Recognition of a YcgL domain by an antibody Fv

A strand tyrosine, offering both a ring to lean on and a hydroxyl for hydrogen bonding, marked this site on the YcgL domain of Noc_2718, a putative HAD-like hydrolase from Nitrosococcus oceani. An antibody Fv facing it was varied by a script, each round starting from the best design so far, the current lead. All structures and changes in binding were computed, and none was measured.

Target sequence: QSCAIYRSCKRNDSYLYVESQDDFSRVPGKLLEMLGKLEFVMRLELRPEISLAQANTREVMQMLREKGYFLQLSSREYRRS

Starting Fv: VH: QVQLQESGPGLVKPSETLSLTCTVSGFLISKNDWHWVRQAPGKGLEWLGVIKFDGSTKYNTPFTSRLTISVDTSKNQFSLKLSSVTAADTAVYYCARVLLFYFDHWGQGTLVTVSS VL: EIVLTQSPDFQSVTPKEKVTITCRASQSIYDVLHWYQQKPDQSPKLLIKHAYALESGIPSRFSGSGSGTDFTLTINSLEAEDAATYYCQQNYISPATFGQGTKLEIK

Predicted structure:
Amino acid sequence: QSCAIYRSCKRNDSYLYVESQDDFSRVPGKLLEMLGKLEFVMRLELRPEISLAQANTREVMQMLREKGYFLQLSSREYRRS
Amino acid sequence: QVQLQESGPGLVKPSETLSLTCTVSGFLISKNDWHWVRQAPGKGLEWLGVIKFDGSTKYNTPFTSRLTISVDTSKNQFSLKLSSVTAADTAVYYCARVLLFYFDHWGQGTLVTVSS
Amino acid sequence: EIVLTQSPDFQSVTPKEKVTITCRASQSIYDVLHWYQQKPDQSPKLLIKHAYALESGIPSRFSGSGSGTDFTLTINSLEAEDAATYYCQQNYISPATFGQGTKLEIK
Repeated sequence: QSCAIYRSCKRNDSYLYVESQDDFSRVPGKLLEMLGKLEFVMRLELRPEISLAQANTREVMQMLREKGYFLQLSSREYRRS
Repeated sequence: QVQLQESGPGLVKPSETLSLTCTVSGFLISKNDWHWVRQAPGKGLEWLGVIKFDGSTKYNTPFTSRLTISVDTSKNQFSLKLSSVTAADTAVYYCARVLLFYFDHWGQGTLVTVSS
Repeated sequence: EIVLTQSPDFQSVTPKEKVTITCRASQSIYDVLHWYQQKPDQSPKLLIKHAYALESGIPSRFSGSGSGTDFTLTINSLEAEDAATYYCQQNYISPATFGQGTKLEIK
């Protein structure tokens, strides 16, 4: 399964996966607003054996088929001042 | 600020267990994949294994019988145990995080010497 | 397991010259290849991700290219602080693997 990965310039370590490069038609508009400007990172051919960080590859493949996107949000811990 | 810091004994006797801890700040330990990588003196980098965000582990083939990686959520730490060590296990040990497919944060590294 | 083979193992280089280091993967990893710099007694430092993308804070004299099995790290005008060992790395398919390293020294 092919996908394209974009990085949020607004939210550190946050990535959006879509089925085709430049096709955000299946991504909710509010999600796009939250992510802000998106920078293309790579195209990727997903297979079950691929080592996705902080994600289960089979679940990502399923989400892409069902919803047309997968969102990988940063898990940064907030600093207390 | 994100920091990873290895800690543990610098000297371990042969046949004993090498035990290291990585203390993590700036990331939630239970939401990330955590890796161990080592480097024998004068040699290259060798991946040891990972504990994934969901608690599952994967170990490099030579270490599957000797390596345990675990997480302590309350301390925001993860740990490495390598049993039955020999001189061949002498190395600098790094803890690290992978983002997408690359190691974006590394600890400072700690030398562990296996010697009688 | 994907084997990464770097070339050369060692290179002595004059400042301001162009340096090219290659990495060959034993099977296609698309563009999922990353480069690190390591100075003595330091941890590796990420230089290039996804074959091409310069990590934030890395000087523009560093660049990367390639896809599939053949990849190149280029230093366009070598500076004295670039003396280090350079590693390529993949984690497209587990286990993560590194090239054997390329040591650059200044003449």

Residues are numbered sequentially along each chain, and those without a VH or VL label belong to the target. At the start, CDR-H3 lay against D13, Y15 and a largely nonpolar patch including M42, L44 and I50. CDR-H1 followed the S75 to E77 loop, CDR-H2 met L52, Q54 and A55, and VL touched residues between V41 and S51.

Round 1, VH G26->H, brought no predicted change from the starting design, which remained the lead. Both residues formed a main-chain hydrogen bond with the backbone of E77, a contact that needs no side chain. A further bond from the histidine backbone to E77 gave no evident advantage.

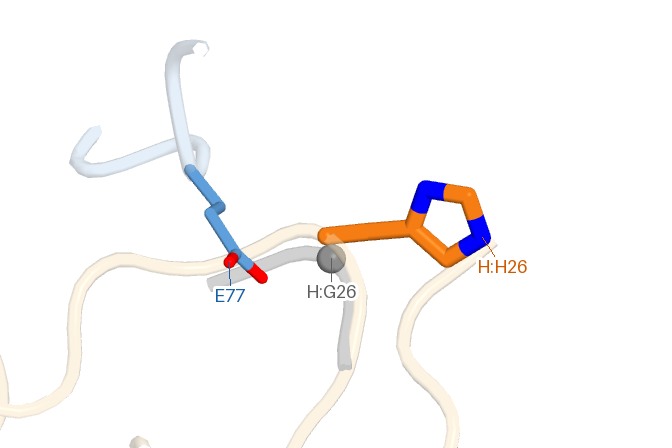
VH G26->H beside target E77, with the old side chain gray, the new one orange and target residues blue. Here and below, any dashes link polar atoms that lie close in one sampled model; the text follows the consensus of the predictions, so the two can differ.

In round 2, the VH L99->N variant's affinity was estimated to be higher than that of the current lead. In CDR-H3, leucine had simply rested against D13 and Y15. Asparagine stayed against the tyrosine and hydrogen-bonded to both, so its amide probably suited these polar groups better than a hydrocarbon did. The replacement was kept.

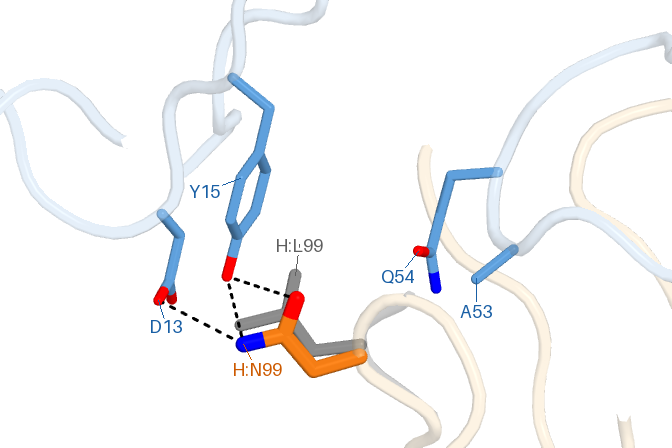
VH L99->N with target D13, Y15, A53 and Q54.

According to the structural model, VL Y92->L in round 3 increased binding, and it too was carried forward. The CDR-L3 leucine retained the tyrosine's contact with I50 and its backbone hydrogen bond to S51, but did not reach L44. That residue gained VL Y30 as a neighbour and lost VH F101. A smaller aliphatic group may have fitted the patch more comfortably, though the contacts did not settle this.

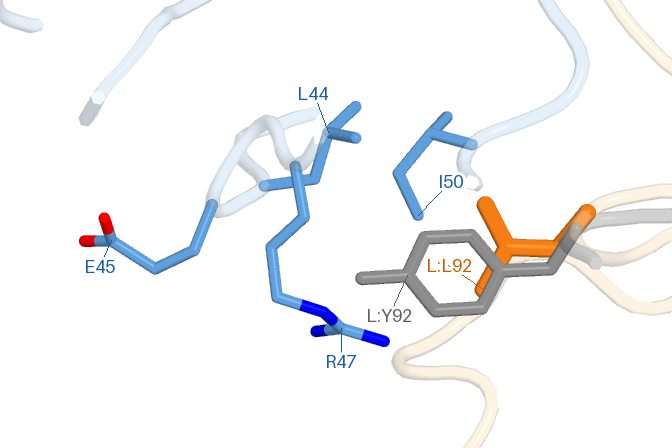
VL Y92->L with target L44, E45, R47 and I50.

The prediction for VH N99->L in round 4 was a loss of binding. The restored leucine touched Y15 but could not hydrogen-bond to it or to D13. This reversal supported the reading of round 2, and asparagine stayed.

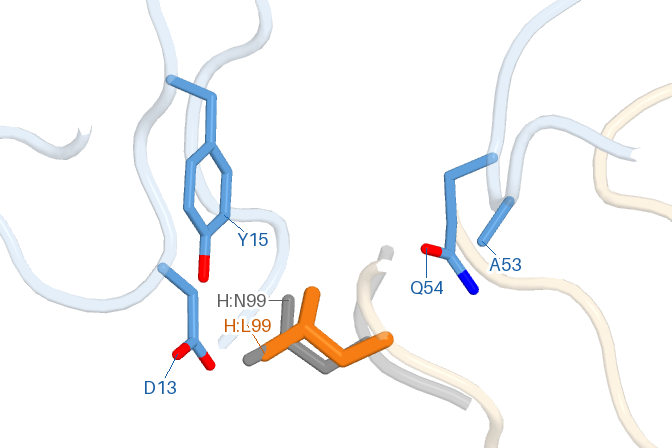
VH N99->L with target D13, Y15, A53 and Q54.

Following VH K31->R, VH F101->T, VL I29->V and VL D31->M in round 5, predicted binding was reduced, and the set was dropped. The CDR-H3 phenylalanine had covered M42, I50, S51 and L52, whereas threonine only grazed M42 and S51. The other positions, in CDR-H1 and CDR-L1, had little or no target contact before or after. The lost ring was the most visible change, but its effect could not be separated from the rest.

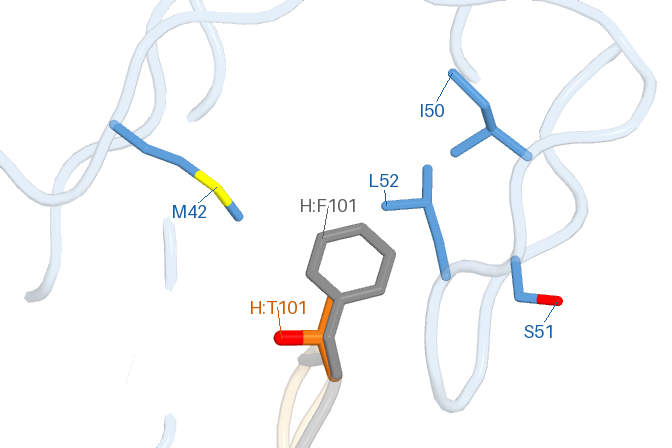
VH F101->T with target M42, I50, S51 and L52.

Round 6, VH N99->E, gave a slight predicted regression from the current lead and was not kept. Glutamate preserved the packing and hydrogen bond with Y15, but put a negative charge beside D13, which also lost its salt bridge to VH R97. A neutral amide seemed the better partner for this acidic spot.

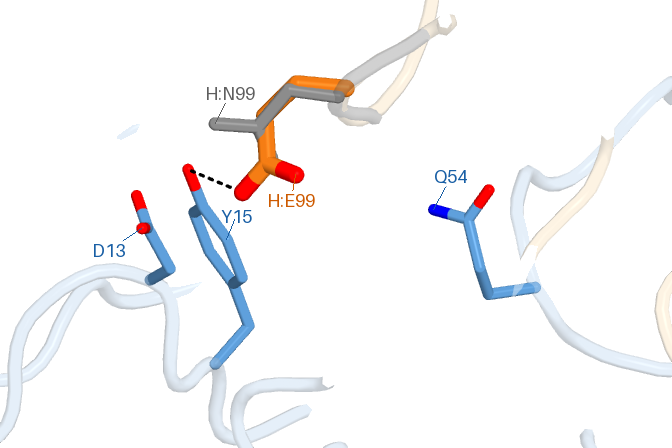
VH N99->E with target D13, Y15 and Q54.

In round 7, the affinity of the VH K52->Y variant was estimated to be far lower than that of the current lead. The CDR-H2 lysine had donated a hydrogen bond to the backbone of target L52. With tyrosine, the complex could not be modelled reliably, so there were no new contacts to interpret. A rigid ring may have been unable to stand in for a slender, flexible donor, and lysine was retained.

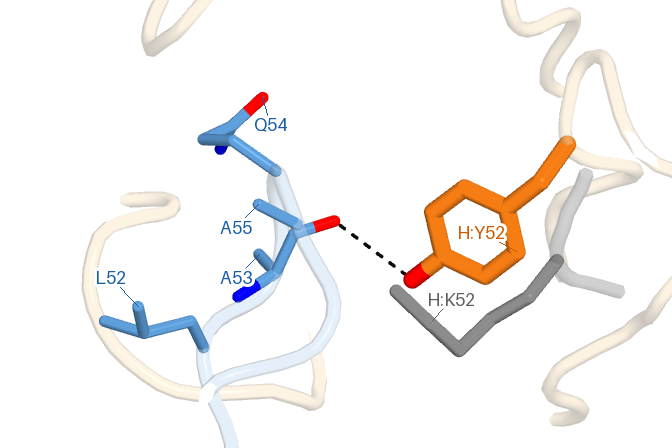
VH K52->Y with target L52, A53, Q54 and A55.

In the model for round 8, VL Y52->N left binding essentially unaffected, and the lead stood. The CDR-L2 tyrosine had hydrogen-bonded to the backbone of V41, while asparagine found no lasting partner. Either that bond was worth little, or new CDR-H1 contacts with R76 and Y78 offset its loss.

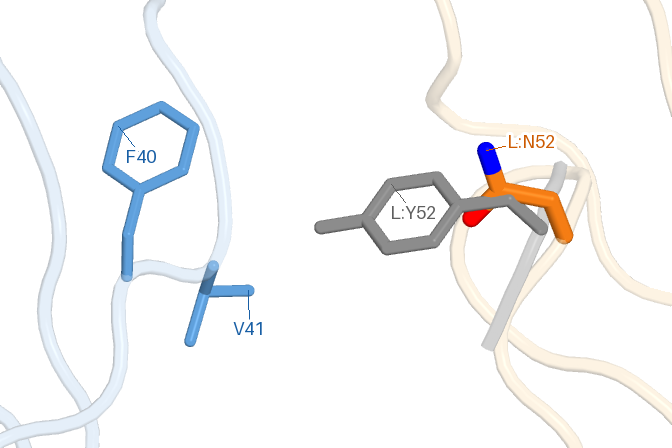
VL Y52->N with target F40 and V41.

For round 9, combining VH K31->R, VH F101->T, VL D31->M and VL V32->A, the prediction was a gain in binding, and the variant became the current lead. Threonine again gave up the ring's broad contact, and VH R31 and VL M31 only brushed the target. In CDR-L1, alanine sat against M42 as valine had. Elsewhere, VH N32 and VH R97 gained hydrogen bonds to S75, and VL Y52 to the backbone of F40.

This set differed from that of round 5 only in carrying VL V32->A instead of VL I29->V. A smaller residue against M42 may have let the Fv settle better, or the replacement at VL 29 may have harmed the earlier set.

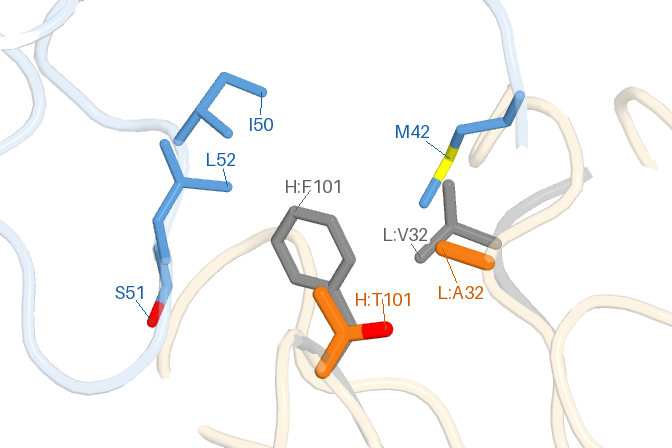
VH F101->T and VL V32->A with target M42, I50, S51 and L52.

Following VH L28->S in round 10, computed binding was about the same, and leucine stayed. Serine gave up the packing against E77 and only skimmed R76 and Y78. The backbone bond of VH G26 moved from E77 to Y78, suggesting that this target loop could lie against CDR-H1 in more than one way.

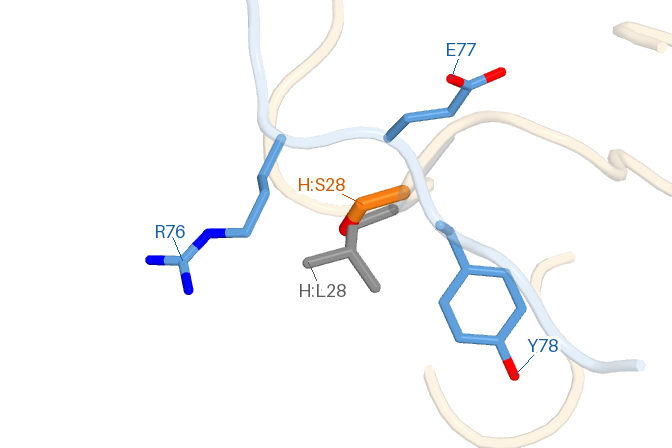
VH L28->S with target R76, E77 and Y78.

Round 11, comprising VH F27->D, VH D33->S, VH F53->Q and VL I93->K, produced a large predicted regression and was discarded. VH D27 traded packing against S75 and R76 for a hydrogen bond to S75 and a salt bridge with R79. VH S33 lost the aspartate's close fit to A53 and Q54 and its bond to the Q54 backbone. VH Q53 bonded to that backbone but no longer reached A55, and VL K93 kept I50 while losing E49. The new polar contacts apparently did not repay these losses, though no single replacement could be blamed.

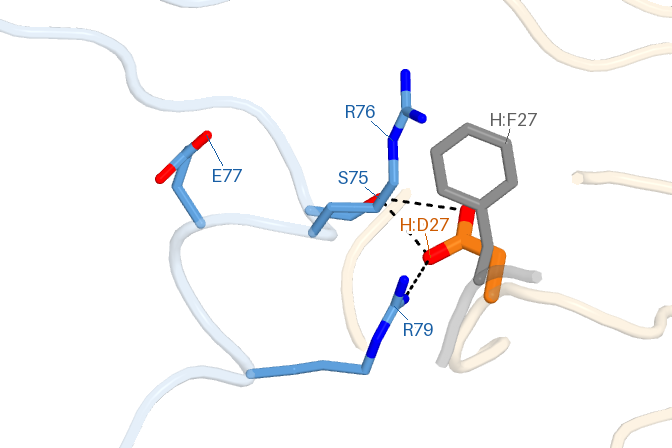
VH F27->D with target S75, R76, E77 and R79.

In round 12, the variant carrying VH L28->I, VH Y102->F, VL A32->V and VL I93->T had a lower estimated affinity than the current lead and was set aside. The contacts explained little. VH I28 kept E77 and added R76, VH 102 remained at the fringe of Y15, VL 32 still met M42, and VL 93 still met E49 and I50. The result fitted a preference for alanine at VL 32 without isolating it.

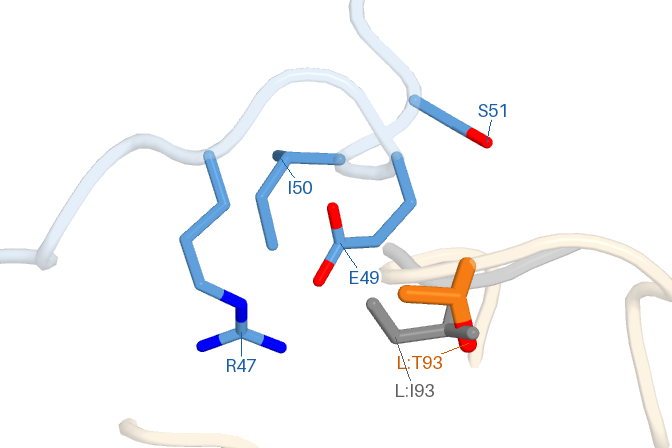
VL I93->T with target R47, E49, I50 and S51.

According to the model, VL I93->N in round 13 made no clear difference to binding, so isoleucine remained. It had lain against E49 and I50, whereas asparagine made only glancing contact with I50. This part of the CDR-L3 packing appeared dispensable.

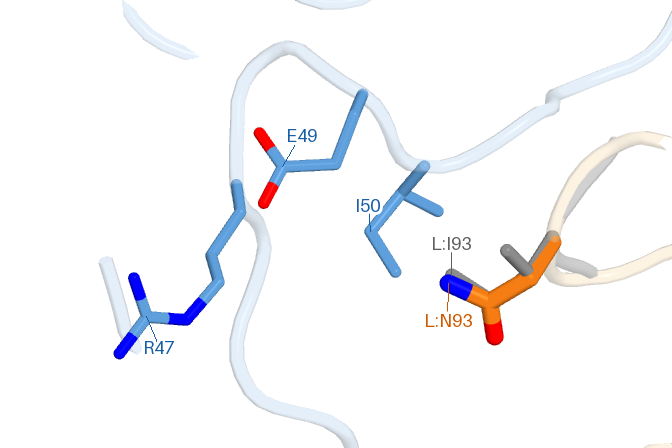
VL I93->N with target R47, E49 and I50.

The prediction for VH R31->K in round 14 was no change in binding, and arginine was kept. Both basic side chains hovered at the edge of Q54 and S75, with lysine also near Y78, probably too loosely for their different shapes to matter.

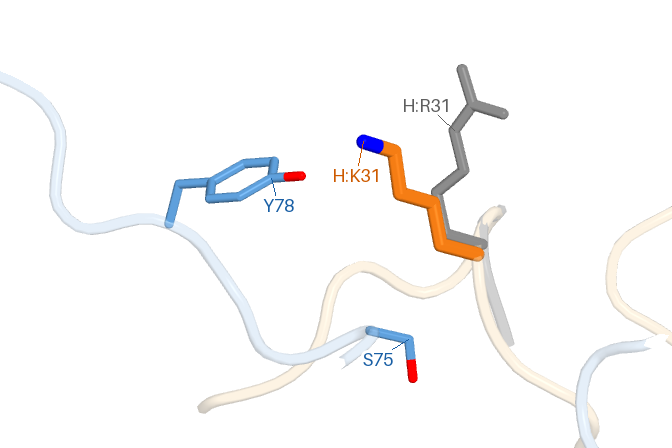
VH R31->K with target S75 and Y78.

The best design overall was that of round 9, carrying VH K31->R, VH L99->N, VH F101->T, VL D31->M, VL V32->A and VL Y92->L. It was predicted to bind far better than the starting Fv, and its interface was modelled with confidence.

Final Fv: VH: QVQLQESGPGLVKPSETLSLTCTVSGFLISRNDWHWVRQAPGKGLEWLGVIKFDGSTKYNTPFTSRLTISVDTSKNQFSLKLSSVTAADTAVYYCARVNLTYFDHWGQGTLVTVSS VL: EIVLTQSPDFQSVTPKEKVTITCRASQSIYMALHWYQQKPDQSPKLLIKHAYALESGIPSRFSGSGSGTDFTLTINSLEAEDAATYYCQQNLISPATFGQGTKLEIK

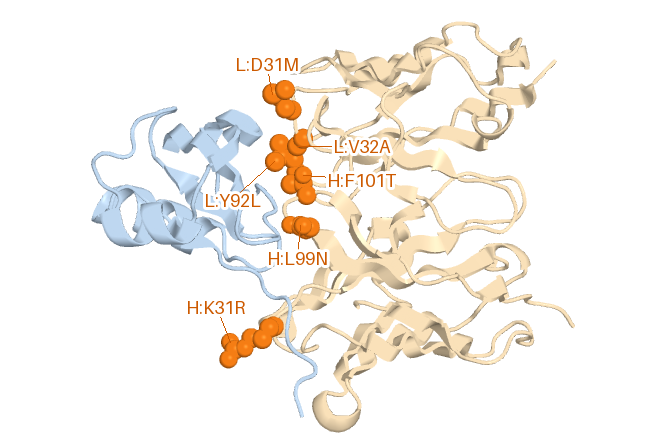
The whole final complex, with the target pale blue, the binder pale orange and side chains that differ from the start as orange spheres.

The predictions favored a neutral hydrogen-bonding side chain at VH 99, facing D13 and Y15, where asparagine surpassed leucine plainly and glutamate slightly. At the nonpolar patch they favored leucine over tyrosine at VL 92 against I50 and, less certainly, alanine at VL 32 against M42. In that company, an aromatic ring at VH 101 was not required. The favored interface also held the S51 to A55 loop through hydrogen bonds involving backbone atoms, made by VL L92, VH K52, VH L100, VH V98 and VH D33, with VH F53 packed alongside.

The predictions argued most strongly against tyrosine in place of VH K52, and against the combined replacement of VH F27, VH D33, VH F53 and VL I93 that was tried. They were largely indifferent to the single replacements made at VH 26, VH 28, VH 31, VL 52 and VL 93.